Scientist: The target is an SRPBCC family protein from Actinomycetes: MMGVMTVTATGAATPELAWRRSYYLQRWTAWAPHLTGVDADTPTLAAGTRGRVEILRIATARFRILRVNPQARTWTWRVRVGPLNLLLDHGLDELPTGTRAWVRIRGPWLILALYRPLMWWALRRLVSATNLGTTLGTDKT

The starting binder is a nanobody, numbered sequentially along its chain: EVQLVESGGGVVQPGGSLRLSCVASRILFRSYFMAWYRQTPGNQRDWLATISRDGENKYADSVKGRFTVSRDNAKNTVYLQMNSLRPEDTALYYCRDTFRGYWGQGTLVTVSS

In silico complex, binder last:
């Protein structure tokens, strides 16, 4: 059963800091702890970028960046894990005291439900004002 | 464990060619992408080219048409063929395992008349 899920989080990071964390693909493992590796054909977020992410050190997903709008701080990517396809729209909204991050995920409902708490935790870290030097699932090799 | 060794750098005149090699440990060659970067003193490392395990490649605009990346999976080696070299290409050249973020030691290329 296919569904749509939106996850949001707010935090004290400036929109510029949160955008840099999204824009440089190698920084993804610092805020998205379920992502334990990122491998892409460009180092920055651009339409047409493709690559792979390692999830929890046990699964590999292929991805393609579909759209990037730096002025609106939005971007869209498609992620494929075997037969499963997820379509994710991301955005950052400026707040008076920080940033609200949101993601809208389309995919199989059971998968979305399992992913929700991990995605919320990742978004909280994305908009955190603290230095993300170490996280669970970062490249500590 | 994890090692990358670049070689093939040297001094060449403008318009000349060089071929760089990067030998990677077997663990690094599990990565789907390998990339080439370069760095001039006082600057960040600039991405140049990426090659997938299947041989698909992508280039930065500054080197497209002049540089060609290739790989030999049997030898765990990635190559960067640099043609039509300019003085601005003078830099320390690195290969990188994009998955783990590991860097080699670099090989120096000097383009000077």
């Amino acid at each position: 059963m296919m569904g749509v899920m939106t996850v949001t989080a707010t935090g004290a990071a400036t929109p510029e800091l949160a955008w840099r964390r999204s824009y440089y693909l190698q920084r993804w493992t610092a805020w998205a702890p379920h992502l334990t590796g990122v491998d892409a054909d460009t180092p920055t977020l651009a339409a047409g970028t493709r690559g792979r992410v390692e999830i929890l050190r046990i699964a590999t997903a292929r991805f393609r960046i579909l759209r990037v709008n730096p002025q609106a701080r939005t971007w869209t990517w498609r992620v494929r894990v075997g037969p499963l396809n997820l379509l994710l729209d991301h955005g950052l909204d400026e707040l008076p005291t920080g940033t609200r991050a949101w993601v809208r995920i389309r995919g199989p409902w059971l998968i979305l439900a399992l992913y929700r708490p991990l995605m919320w935790w990742a978004l909280r870290r994305l908009v955190s004002a603290t230095n993300l030097g170490t996280t669970l699932g970062t490249d500590k090799t | 464990e994890v090692q990358l060794v670049e070689s093939g750098g040297g001094v060449v005149q403008p318009g000349g060619s060089l071929r760089l090699s990067c030998v990677a440990s077997r663990i690094l060659f599990r990565s789907y992408f390998m990339a080439w970067y370069r760095q001039t003193p006082g600057n960040q490392r600039d991405w140049l080219a990426t090659i997938s395990r299947d041989g698909e490649n992508k280039y930065a605009d500054s080197v497209k048409g002049r540089f060609t990346v290739s790989r030999d999976n049997a030898k765990n080696t990635v190559y960067l063929q640099m043609n039509s070299l300019r003085p601005e290409d003078t830099a320390l050249y690195y290969c990188r395992d994009t998955f783990r973020g590991y860097w080699g030691q670099g090989t120096l290329v000097t383009v000077s008349s």

How does it sit?

Colleague: Against the target's strand and loop at D39–P43 and the neighboring G48–R52. The binder's F33 lies over D39, A40, D41 and G51, and its framework W47 rests on T42 and P43. CDR2 meets D41 and R50, while CDR3 reaches D39. All structures and binding changes here are computed, not measured.

Scientist: The first step is E56P in CDR2, where the glutamate forms a salt bridge with the target's R50. Does it strengthen binding?

Colleague: Yes, stronger binding is predicted, making this the current lead. Proline packs against R50 and hydrogen-bonds to it through the backbone. A stiffer loop may outweigh the lost charge pair.

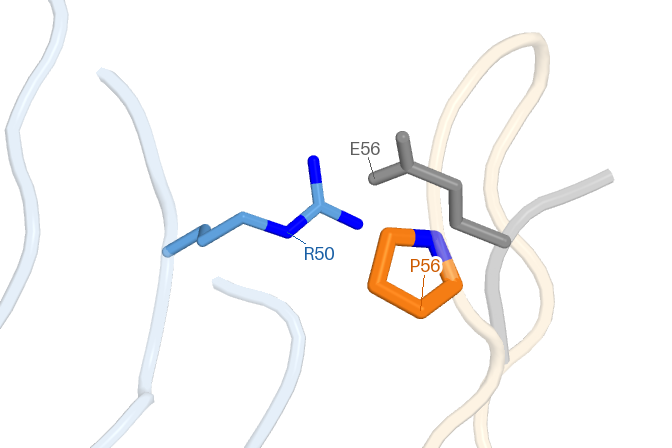
E56P beside target R50, with the old binder overlaid on the new pose: old side chain gray, new orange, target residues blue. In every panel, a dashed line is a polar contact in that particular model; the text follows the consensus of the predictions, so the two can differ.

Scientist: Next come L28S and Y32P in CDR1, with K58R. L28 has no steady contact, and Y32 touches the target's R52 and R62. K58 salt-bridges to D41, touches T42 and bonds to G48's backbone. Harmful or helpful?

Colleague: Helpful, by prediction, so all three carry forward. S28 stays uninvolved, and P32 keeps only R52. R58 retains lysine's contacts without its close approach to the positive R50. That may ease repulsion, but no single substitution can take credit.

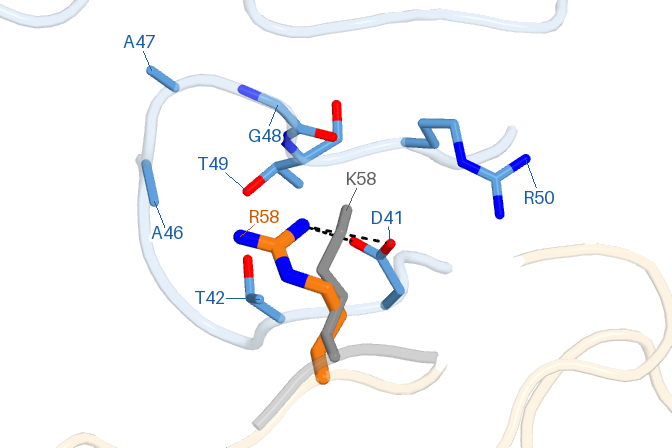
K58R with target D41, T42, G48 and R50.

Scientist: T50 in CDR2 lies against the target's D41 and hydrogen-bonds to its backbone. Is T50A a good or bad idea?

Colleague: Bad idea; predicted binding drops sharply, with no reliable pose. Alanine lacks the hydroxyl, which probably helps anchor the binder.

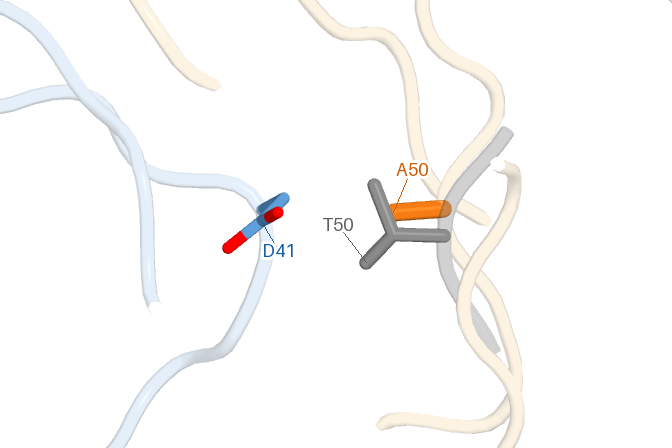
T50A beside target D41.

Scientist: T98 in CDR3 hydrogen-bonds to the target's D39. Is T98V bad news?

Colleague: Yes, modelled binding weakens. Valine only grazes D39 and A40, and the binder's F33 and F99 lose their packing on D39, though F33 gains R50. Valine has nearly threonine's shape, which points to the missing hydroxyl.

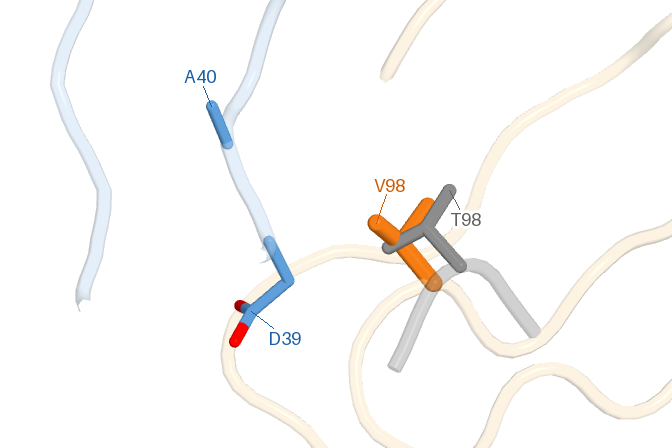
T98V with target D39 and A40.

Scientist: Does T98K, replacing that same D39 partner with a positive charge, bind more strongly than the current lead?

Colleague: No, predicted binding is far weaker. Lysine bonds to A40's backbone instead of pairing with D39. It is probably too long for this spot.

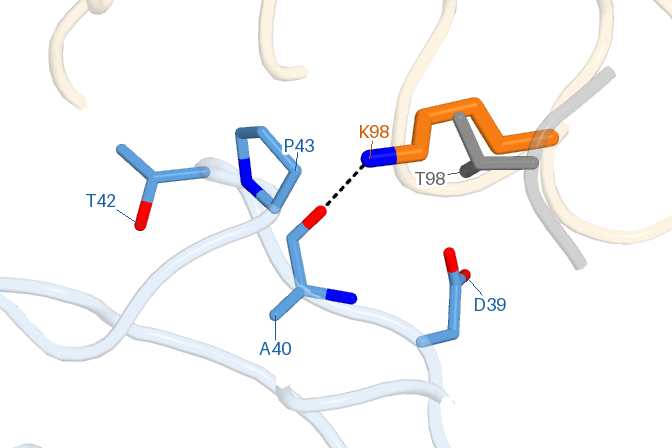
T98K with target D39, A40, T42 and P43.

Scientist: Now P32S, G55V and R58K. P32 rests on the target's R52, G55 in CDR2 brushes R50, and R58 holds D41, T42 and G48. Harmful or helpful?

Colleague: Very harmful in the model, and the pose shifts. V55 packs on R50 and K58 keeps arginine's partners, but S32 only skims D39 and R52. Altered loop shapes could be responsible.

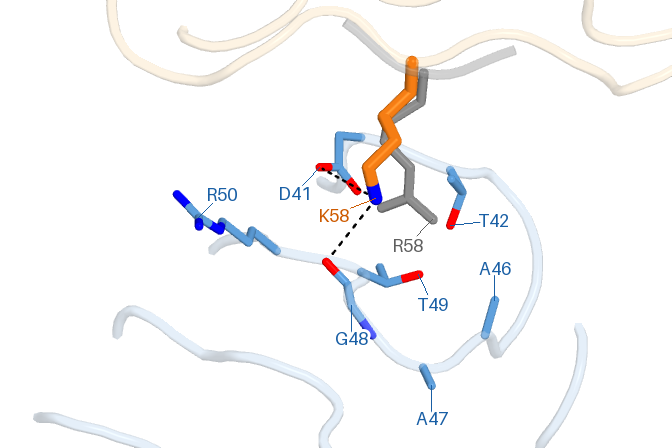
R58K with target D41, T42, G48 and R50.

Scientist: What about G55E, R58H and F99K? G55 is near the target's R50, R58 salt-bridges to D41, and F99 in CDR3 packs on D39. Good idea or bad?

Colleague: Bad idea; predicted affinity falls. E55 gains salt bridges with R50 and R62, and K99 packs on D39 and adds a backbone bond. H58 hydrogen-bonds to D41 but loses the salt bridge and the G48 bond, which may outweigh those gains.

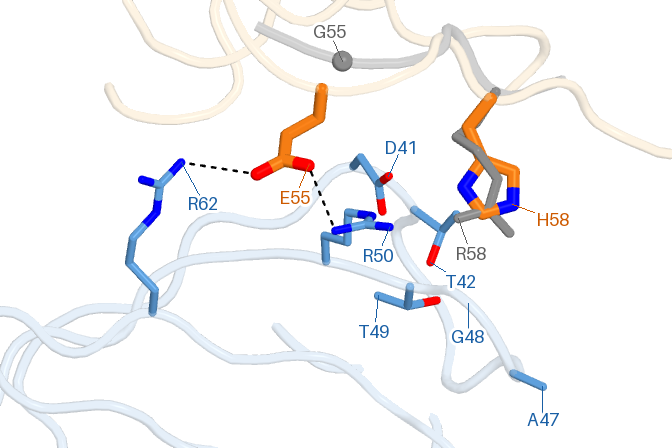
R58H and G55E with target D41, G48, R50 and R62.

Scientist: Is F29S with P32S and R58K bad news? F29 in CDR1 has no steady contact, while P32 meets the target's R52 and R58 meets D41, T42 and G48.

Colleague: Yes, computed binding weakens. S29 remains uninvolved, K58 keeps the contacts, and S32 hardly reaches R52. Both variants combining P32S and R58K shift the pose, casting suspicion on that pair without separating them.

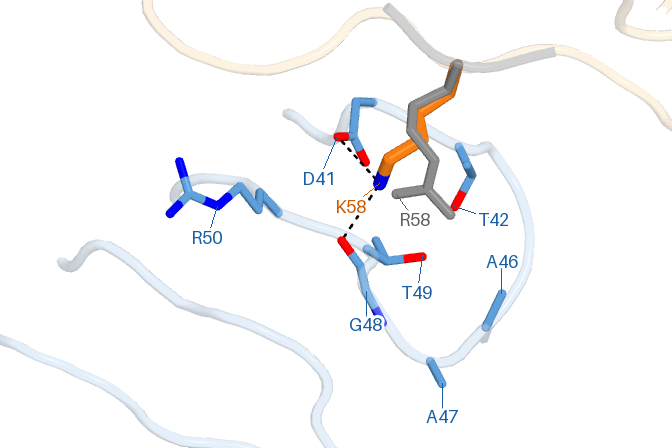
R58K with target D41, T42 and G48.

Scientist: Do G55S, T98I and F99Y together strengthen binding? G55 brushes the target's R50, and the other two touch D39.

Colleague: No, predicted binding falls steeply, and no dependable pose emerges. Losing T98's hydroxyl is a plausible cause, though the other substitutions may contribute.

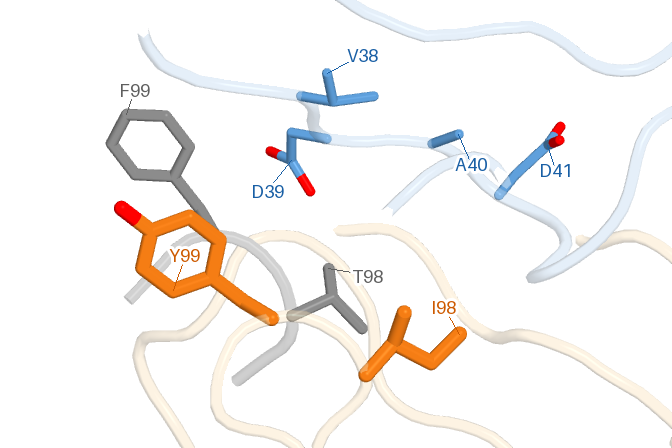
F99Y and T98I with target V38 through D41.

Scientist: F99G removes the ring that packs on the target's D39. Harmful or helpful?

Colleague: Helpful, the model predicts, and this becomes the current lead. G99 hydrogen-bonds to D39 through its backbone. A greasy ring is a poor partner for aspartate, and glycine may let the loop settle more comfortably.

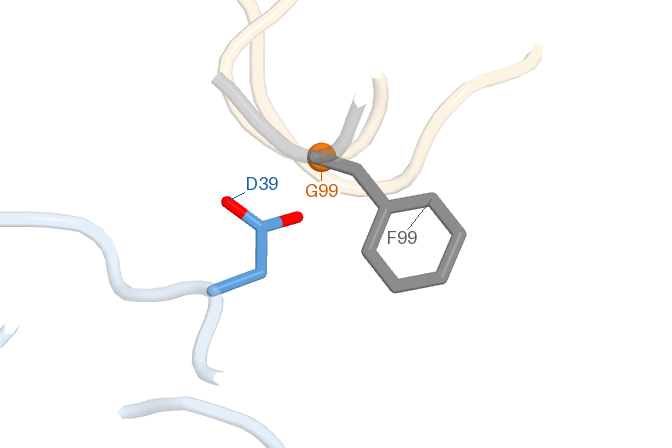
F99G beside target D39.

Scientist: And T98G next door, where threonine still bonds to the target's D39: good idea or bad?

Colleague: Bad idea; predicted affinity plunges, leaving no convincing pose. Here the side chain itself seems to be needed.

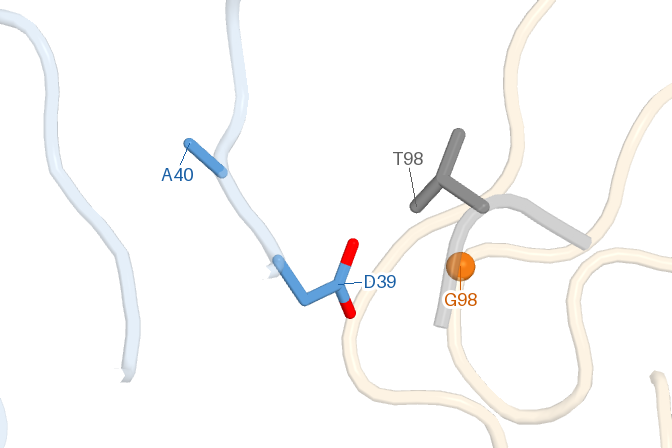
T98G with target D39 and A40, overlaid on the earlier design's pose.

Scientist: Take F33N, T50S and G99E. F33 covers the target's D39–D41 and G51, T50 bonds to D41, and G99 to D39. Bad news?

Colleague: Yes, very bad in the prediction, with no trustworthy pose. Losing the broad ring could hurt, as could placing glutamate near the negative D39. Serine keeps a hydroxyl, but its effect can't be separated out.

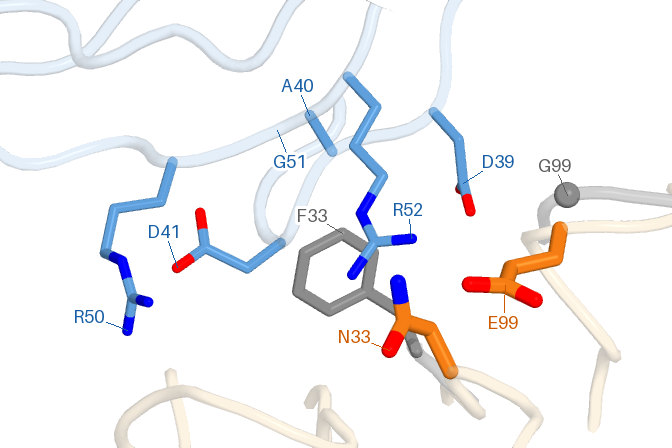
F33N and G99E with target D39–D41 and R50–R52, overlaid on the earlier design's pose.

Scientist: Do F33I, P56I and R96N improve binding? F33 covers that same patch, P56 now only grazes the target's D41 and R50, and R96 in CDR3 has no steady contact.

Colleague: No, modelled binding is much weaker, and the placement is uncertain. Isoleucine may be unable to replace F33's flat face, although the other substitutions could disturb the loops.

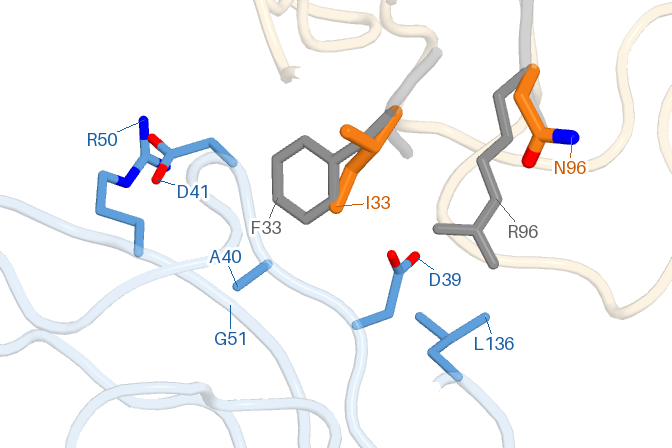
F33I and R96N with target D39–D41, R50 and G51, overlaid on the earlier design's pose.

Scientist: Is T98I alone, replacing the threonine bonded to the target's D39, harmful or helpful?

Colleague: Strongly harmful, by prediction. Isoleucine makes only glancing contact with Q26, D39 and A40. Like valine it offers no hydroxyl, and its extra bulk may add to the cost.

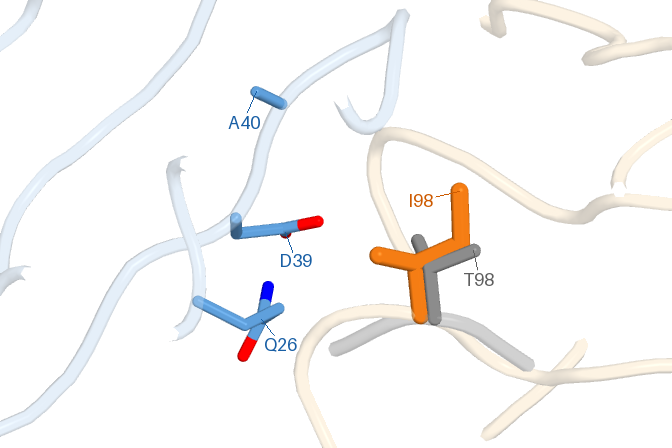
T98I with target Q26, D39 and A40.

Scientist: R53 in CDR2 sits near the target's R52, positive beside positive. R53I: good idea or bad?

Colleague: Neither, really. Predicted binding holds steady, so the current lead stays. Isoleucine makes no lasting contact, and the repulsion it removes is presumably mild.

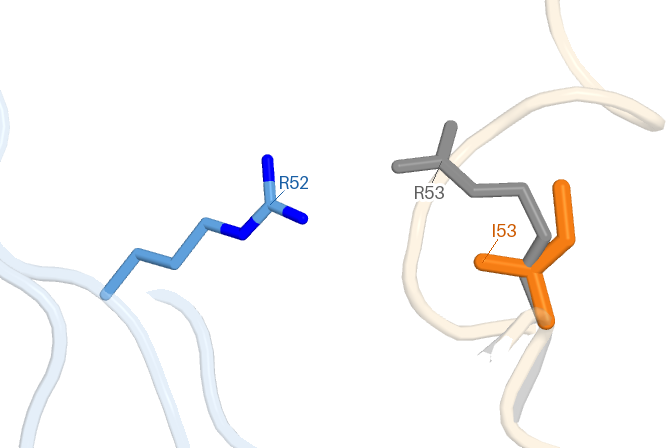
R53I beside target R52.

Scientist: Its neighbor D54 lightly touches the target's R50 and R52. Is D54E bad news?

Colleague: Neither good nor bad in the model, and it isn't kept. The longer acid finds no steady partner, suggesting this position is peripheral.

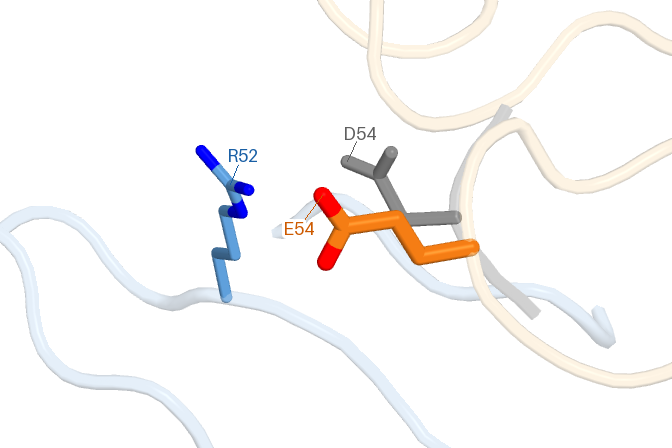
D54E beside target R52.

Scientist: Do P32E, P56S and G99F strengthen binding? P32 rests on the target's R52, P56 grazes D41 and R50, and G99 bonds to D39.

Colleague: No, predicted binding weakens and the pose shifts. E32 salt-bridges to R62, S56 hydrogen-bonds to R50, and F99 packs on D39 while keeping the backbone bond. These contacts don't explain the decline, but the step removes both prolines and undoes the helpful F99G.

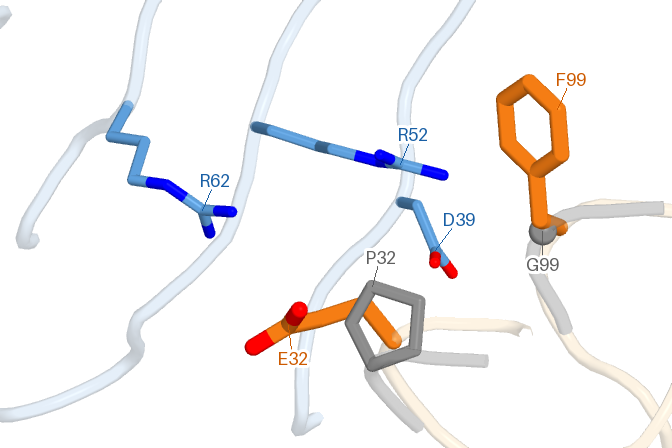
G99F and P32E with target D39, R52 and R62.

Scientist: Which design is best overall?

Colleague: The one carrying L28S, Y32P, E56P, K58R and F99G. It is predicted to bind far better than the start, with a confidently modelled interface: EVQLVESGGGVVQPGGSLRLSCVASRISFRSPFMAWYRQTPGNQRDWLATISRDGPNRYADSVKGRFTVSRDNAKNTVYLQMNSLRPEDTALYYCRDTGRGYWGQGTLVTVSS

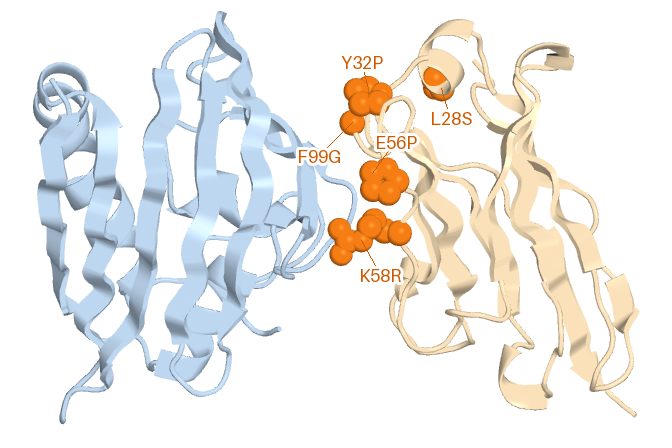
The final complex, target pale blue and binder pale orange, with side chains that differ from the start as orange spheres.

Scientist: So what does this target want from a binder?

Colleague: The predictions favor small hydroxyl-bearing side chains at its acidic strand: the binder's T98 for D39, and T50 for D41's backbone. Glycine is preferred over phenylalanine at binder position 99. The best design also has F33's ring across D39–D41 and G51, R58 pairing with D41, and W47 on T42 and P43, though the first two change only in combinations and W47 is untested. Proline beats glutamate at binder position 56 and, less certainly, suits 32, while 53 and 54 tolerate the changes tried.

Avoid replacing either threonine with a side chain lacking its hydroxyl, and don't count on extra salt bridges to the target's R50 or R62, since neither variant that adds them improves predicted binding.